# Mutations in a minibinder against YisT

The target was the conserved protein YisT from Bacillota.

Target sequence: MTHSALKHLDYHNWANQRVLTHLKSLPEELFTREIKSVFQTVSEVVTHMCVADALWLKIISGAAYEEAKETGMRLKEGLKRKKIDDFISIFHDTALQYEAFFENLEDPDGEITIAHPILGEIKTPISEILHHVVNHGTYHRGNISAMLRQMGEAGVPTDYIYYLLSLKQTT

Starting binder sequence: MSILTKKRVMDAFAGYRKEAEEKGGEDFILDFFDDPELLDELLKIIKELAKENGITESEAKEVLVEYARKVLK

Structure prediction before any mutation:
């Protein structure tokens, strides 16, 4: 039986892979081309998404927020000169880590307490954090699509309904 | 905290947000929870605003949260 948050996370990983594969097919310089948008480059958006996913994995795995923050800052620094193939590998590894976390999780609806340095204490089921991770990724894939259009390139379809259609192709 | 102090602090947060938008960067209201570097910058700003306005960091954080609620409406 597949928990809904796990299915949603599977969508997240499917959609990320589609965008990254599409970016790999474009002229390499587009990844770091500076434009006036929500981020200066597509590379910065992909970096932000990668760091956010890693941050949340640390938090739901029990790390103190400060430890997760520092780990995320080190990851962001390490990604500054990485190319699209490096990001494809890193996103794949992160997806595997989320999968392993979920496999060892006794209750996906179990509550976690997050001591956020600004927002204070937040109590929420782990499954809600997984939904946040997916929604956050969806938001920024929209940013990438808009930025590509500004640069004269098409985006790639990543609506949830296309994911659902992809599951039915194997039946 | 006085009404005038709260307004000054809230206007300061709005100013920082506008500056970030003009650089083509992240909207810190939308992403500070997900971005560790942005969070670290915001914590420094909170400390400075608290000192400048004679309020606690906790009070400045409350103003930031209130500002975020207004942006999110």
């Amino acid at each position: 039986m597949t928990h809904s948050a796990l299915k949603h996370l599977d969508y997240h990983n499917w959609a990320n892979q589609r965008v990254l594969t599409h970016l790999k097919s474009l002229p390499e310089e587009l990844f770091t081309r500076e434009i006036k948008s929500v981020f200066q480059t597509v590379s910065e958006v992909v970096t932000h998404m990668c760091v956010a996913d890693a941050l949340w994995l640390k938090i739901i795995s029990g790390a103190a927020y400060e430890e997760a923050k520092e780990t995320g800052m080190r990851l962001k620094e390490g990604l500054k000169r990485k190319k699209i193939d490096d990001f494809i590998s890193i996103f794949h590894d992160t997806a595997l880590q989320y999968e392993a976390f979920f496999e060892n999780l006794e209750d996906p609806d179990g509550e976690i307490t997050i001591a956020h340095p600004i927002l204070g204490e937040i109590k929420t089921p782990i499954s809600e954090i997984l939904h946040h991770v997916v929604n956050h990724g969806t938001y920024h894939r929209g940013n990438i699509s808009a930025m590509l259009r500004q640069m004269g390139e098409a985006g790639v379809p990543t609506d949830y309904i296309y994911y659902l259609l992809s599951l039915k192709q194997t039946t | 905290m006085s009404i005038l102090t709260k307004k000054r602090v809230m206007d300061a947060f709005a100013g920082y947000r506008k500056e970030a938008e003009e650089k083509g960067g992240e909207d810190f209201i939308l992403d500070f929870f997900d971005d560790p570097e942005l969070l670290d910058e915001l914590l420094k700003i909170i400390k400075e605003l608290a000192k400048e306005n004679g309020i606690t960091e906790s009070e400045a954080k409350e103003v930031l949260v209130e500002y975020a609620r207004k942006v999110l409406k």

All structures and binding outcomes described here were predicted by computation, and none was measured.

## E26D

Put simply, E26D left the binder predicted to hold the target about as tightly as the starting design, which remained the reference. In a binder loop, Glu26 had rested against the target's Phe39. The shorter aspartate gave up that contact and formed a main-chain hydrogen bond with target Val38, apparently an even exchange.

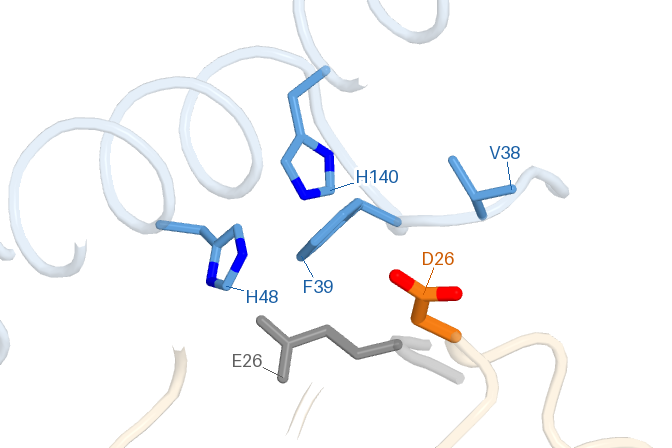
E26D, with the old side chain in gray, the new one in orange, and target Val38, Phe39, His48 and His140 in blue. Only one of the repeated predictions is pictured each time, with dashes for its possible hydrogen bonds; the text follows the consensus of the predictions, so the two can differ.

## D35N

When evaluated, the D35N candidate was predicted to bind about as strongly as the reference, and it was not retained. Loop residue Asp35 had both touched and hydrogen-bonded to the target's His48. Asparagine, similar in size but neutral, kept only the packing, which suggested that neither the charge nor the hydrogen bond was essential.

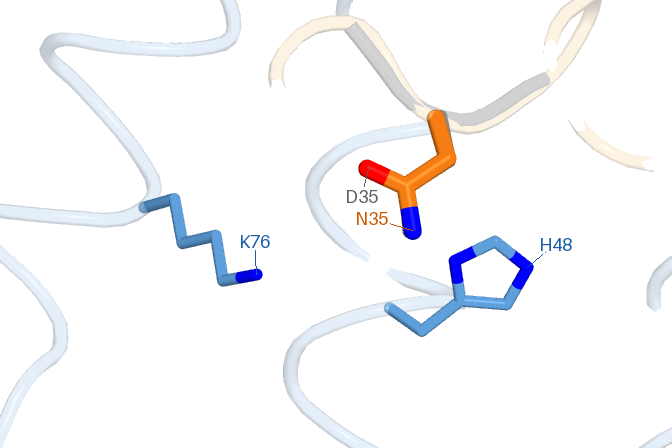
D35N beside target His48 and Lys76.

## G25E

With G25E, predicted binding held steady, and the reference stood. The binder's loop glycine had only grazed target Ser37 and Val38, and glutamate found no lasting partner. The added side chain seemed to offer the interface nothing.

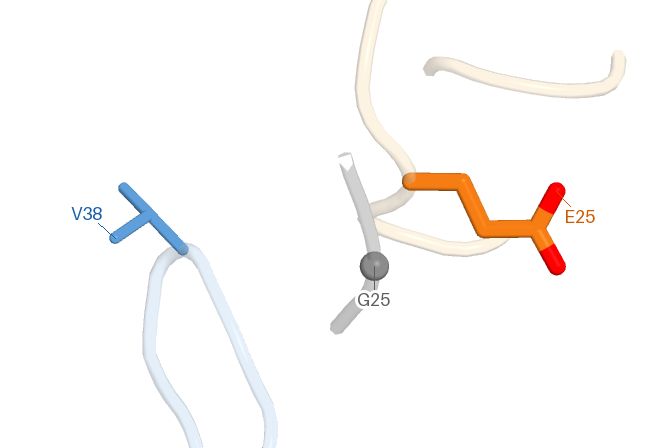
G25E with target Val38.

## P36Y

Once the binder acquired P36Y, the complex was expected to be about as stable as before. Tyrosine met the same target residues as the proline of binder helix 2: Val51, Lys69, Gly72 and Met73. Nearby, binder Phe33 lost its backbone hydrogen bond to target Tyr65, and binder Leu39 lost touch with Lys69. The ring appeared to be accommodated without net benefit, and proline stayed.

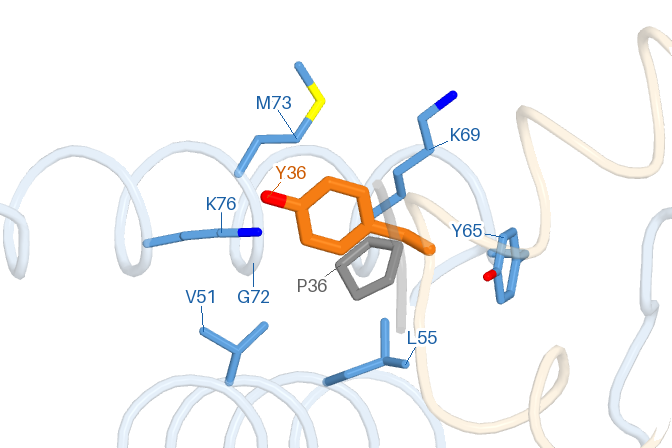
P36Y among target residues including Val51, Lys69, Gly72 and Met73.

## D40N

Checked in silico, D40N looked like an even trade, leaving the reference unchanged. In helix 2, Asp40 had formed a salt bridge with target Lys69 and leaned on target Met73. Asparagine preserved the packing and hydrogen-bonded to the lysine, so a neutral polar partner seemed sufficient.

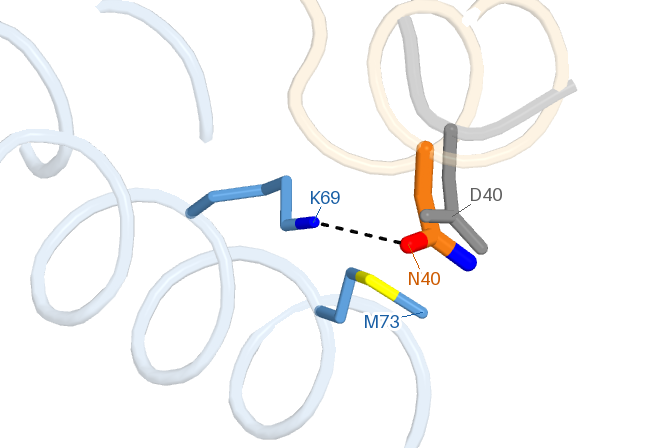
D40N with target Lys69 and Met73.

## D35Q

In short, D35Q loosened the binder's predicted hold on the target and was set aside. Whereas Asp35 had sat against target His48, the glutamine candidate could not be placed with confidence, so its contacts offered no explanation. Since asparagine had been tolerated, glutamine's extra length was a likelier cause than the loss of charge.

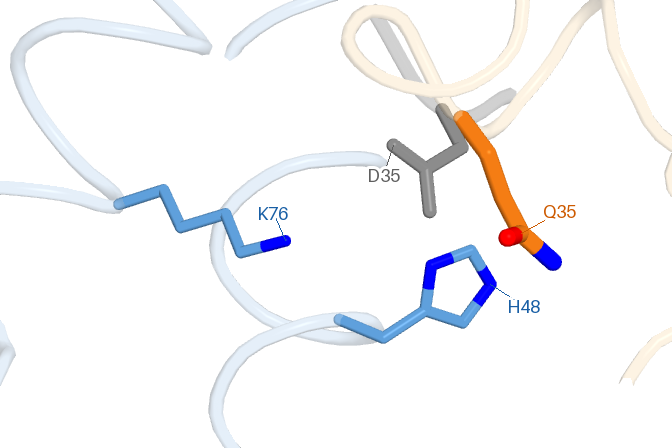
D35Q with target His48 and Lys76.

## F33M

On evaluation, the F33M candidate was predicted to bind far more strongly than the reference. From the binder loop, Phe33 had contacted target Trp56, Tyr65, His116, Leu119 and Ile122, with a backbone hydrogen bond to Tyr65. Methionine kept only Trp56, His116 and Leu119. Elsewhere, binder Leu43 reached target Lys69, while binder Pro36 parted from target Met73.

The contacts alone did not explain so large a gain. A flexible, nonpolar chain may have fitted this largely hydrophobic site with less strain than a rigid ring. This candidate became the reference.

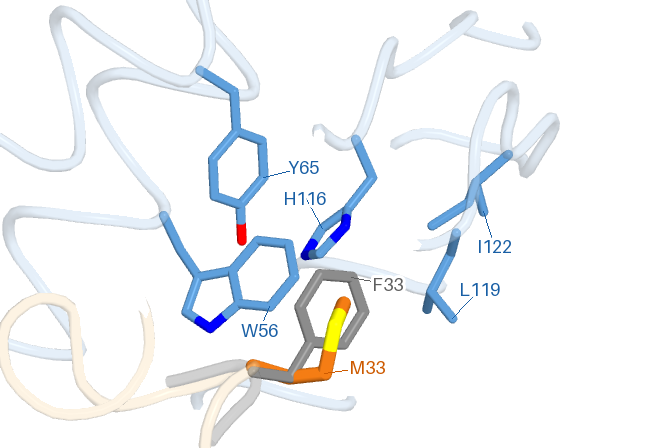
F33M among target Trp56, Tyr65, His116, Leu119 and Ile122.

## A68L

With A68L, modelled binding improved. Ala68, in binder helix 3, had made no persistent target contact, and leucine just brushed target Leu119, while the contact between binder Leu43 and target Lys69 disappeared. The larger side chain may have extended the nonpolar edge of the interface or steadied the binder itself, although so light a touch left the cause uncertain. A68L was carried forward with F33M.

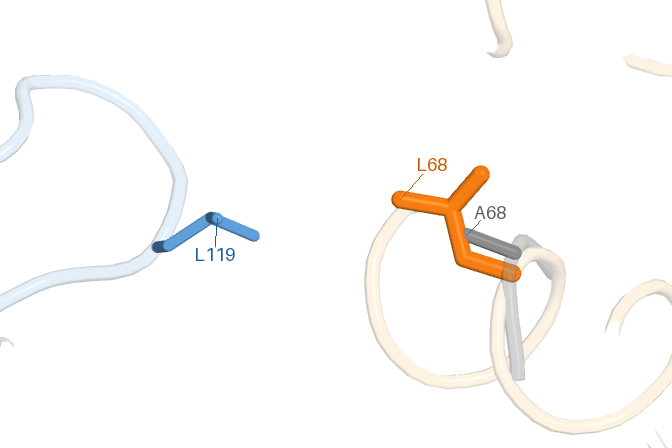
A68L near target Leu119.

## L39Y

Once the binder took on L39Y, the complex was predicted to be far less stable, and the mutation was dropped. Leu39 of helix 2 had lain among target Tyr65, Lys69, Pro117 and Ile118. Tyrosine retained these neighbors, added target His116 and hydrogen-bonded to target Glu66.

The surrounding packing shifted, however. Binder Leu43 and Lys61 no longer packed against Pro117, Lys61 met Ile118, and target Met73 exchanged binder Asp40 for Pro36. The bulky ring probably disturbed the fit against the target loop more than its new hydrogen bond could repay.

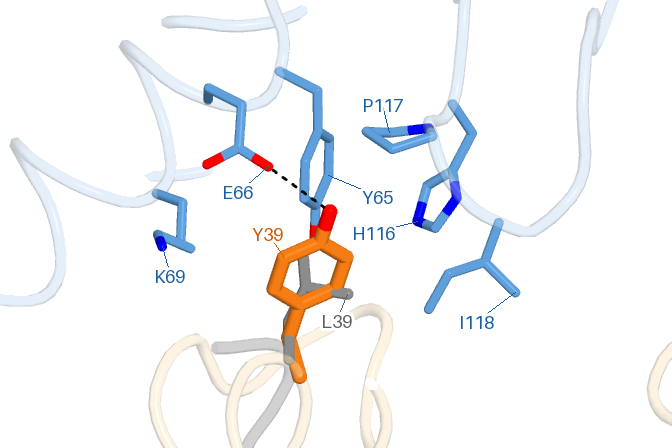
L39Y with target Tyr65, Glu66, Lys69, His116, Pro117 and Ile118.

## E26D alongside F33M and A68L

Simply stated, E26D left this reference's predicted grip much as it was, and it was not adopted. The shortened loop residue again lost target Phe39, this time without a stable replacement, while binder Leu43 regained target Lys69. In both backgrounds, the Phe39 contact appeared dispensable.

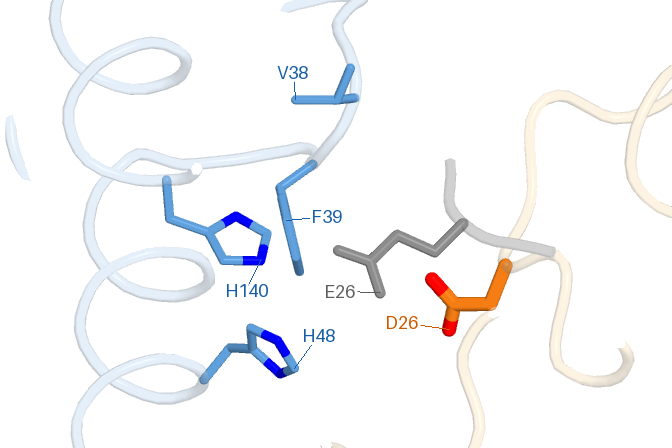
E26D with target Val38, Phe39, His48 and His140.

## L42N

The L42N candidate was evaluated as roughly equal to the reference in predicted affinity, and leucine was kept. Leu42 of helix 2 had pressed against target Ile118, which asparagine scarcely reached. Binder Pro36 and Val65 picked up target Met73 and Leu119, respectively, and binder Lys61 lost its packing with target Pro117. Either Leu42 contributed little or these adjustments compensated.

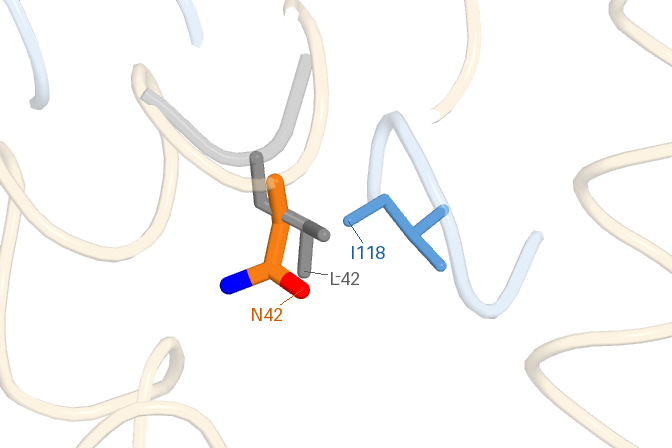
L42N beside target Ile118.

## L39M

With L39M, predicted binding weakened, and the reference was retained. Methionine kept leucine's partners and added target His116, but binder Phe32 lost target Leu119 and binder Leu43 lost target Pro117. As with tyrosine, a longer reach came at the expense of neighboring contacts. The site seemed to prefer leucine's compact, branched shape, since being nonpolar was not enough.

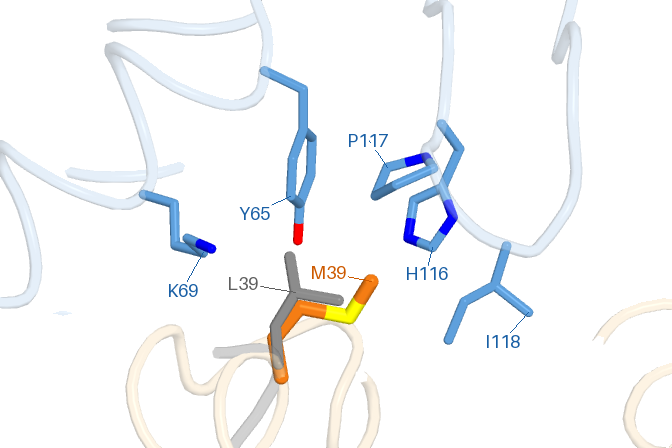
L39M among target Tyr65, Lys69, His116, Pro117 and Ile118.

## P36W

For a binder carrying P36W, the complex was expected to be far less stable. Proline had fitted against target Val51, Lys69 and Gly72, whereas tryptophan touched only Lys69 and Met73. Binder Leu39 shifted from Lys69 to target His116, and binder Asp40 and Lys61 lost their packing against target Met73 and Pro117, respectively.

Tyrosine had been tolerated here in the starting design, so proline itself was probably not obligatory. The larger indole may have exceeded the room along the target helices. The candidate was discarded.

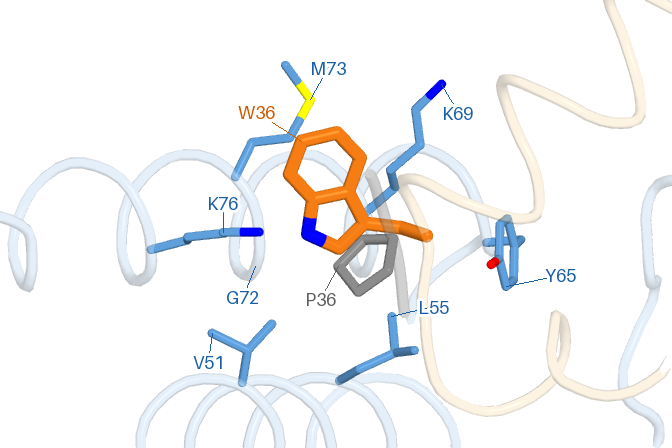
P36W with target residues including Val51, Lys69, Gly72 and Met73.

## F32Y

Examined computationally, F32Y looked like a large step down and was not kept. Loop residue Phe32 had covered target His116, Ile118 and Leu119. Tyrosine lost Leu119, and binder Lys61 ceased to pack against target Pro117. The residues differ only by a hydroxyl, which may have displaced the ring or been costly to bury without a hydrogen-bond partner.

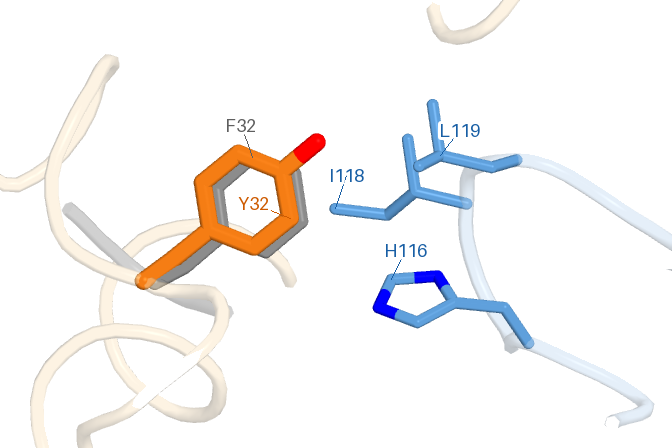
F32Y beside target His116, Ile118 and Leu119.

## L64F

Put simply, L64F was predicted to make the binder stick more tightly, and it joined the reference. Like leucine, the phenylalanine in helix 3 lay against target Ile118. Binder Phe32 relinquished that residue, while binder Pro36 and Glu37 gained contact with target Met73. The broad aromatic face may have covered Ile118 better and allowed helix 2 to settle against the target.

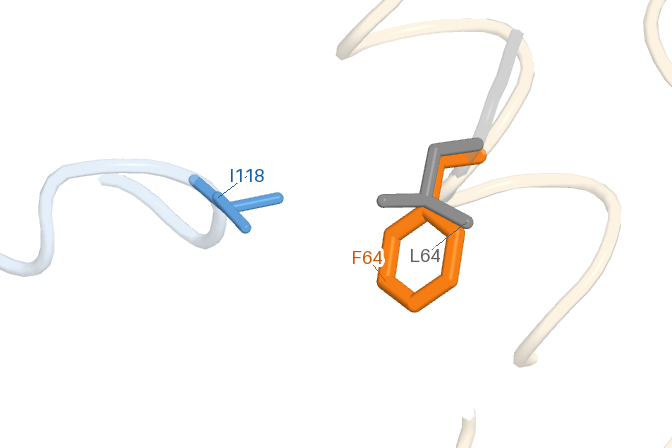
L64F beside target Ile118.

## The final design

The best design combined F33M, A68L and L64F. It was predicted to bind far better than the starting design, and its interface was modelled with confidence.

Final binder sequence: MSILTKKRVMDAFAGYRKEAEEKGGEDFILDFMDDPELLDELLKIIKELAKENGITESEAKEVFVEYLRKVLK

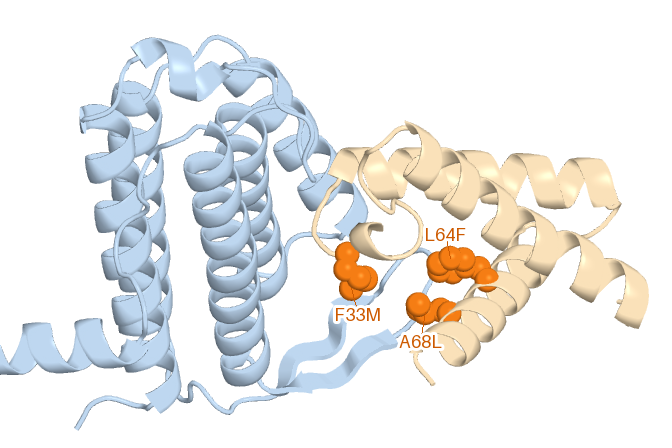
The final complex, with the target in pale blue, the binder in pale orange and the side chains changed by F33M, L64F and A68L as orange spheres.

## What YisT wanted from a binder

The predictions favored well-fitted nonpolar side chains around the target loop from His116 to Leu119. On the binder, these were phenylalanine at 32 and 64, leucine at 39 and 68, and a flexible methionine at 33 that also reached target Trp56. Binder Leu43 and Ile46 added packing against Ile118 but were never varied.

Polar contacts completed the modelled interface. Binder Asp34 hydrogen-bonded to target Trp56 and His132, binder Glu37 paired with target Lys76, and binder Lys61 hydrogen-bonded to the backbone of target Pro117, although their importance went untested. Binder positions 35 and 40 accepted either aspartate or asparagine, and the mutations at 25, 26 and 42 mattered little.

The predictions disfavored a hydroxyl on the ring at 32, glutamine at 35, tryptophan at 36, and tyrosine or methionine at 39. At positions 33 and 39 especially, the shape of a side chain appeared to matter more than how many target residues it touched.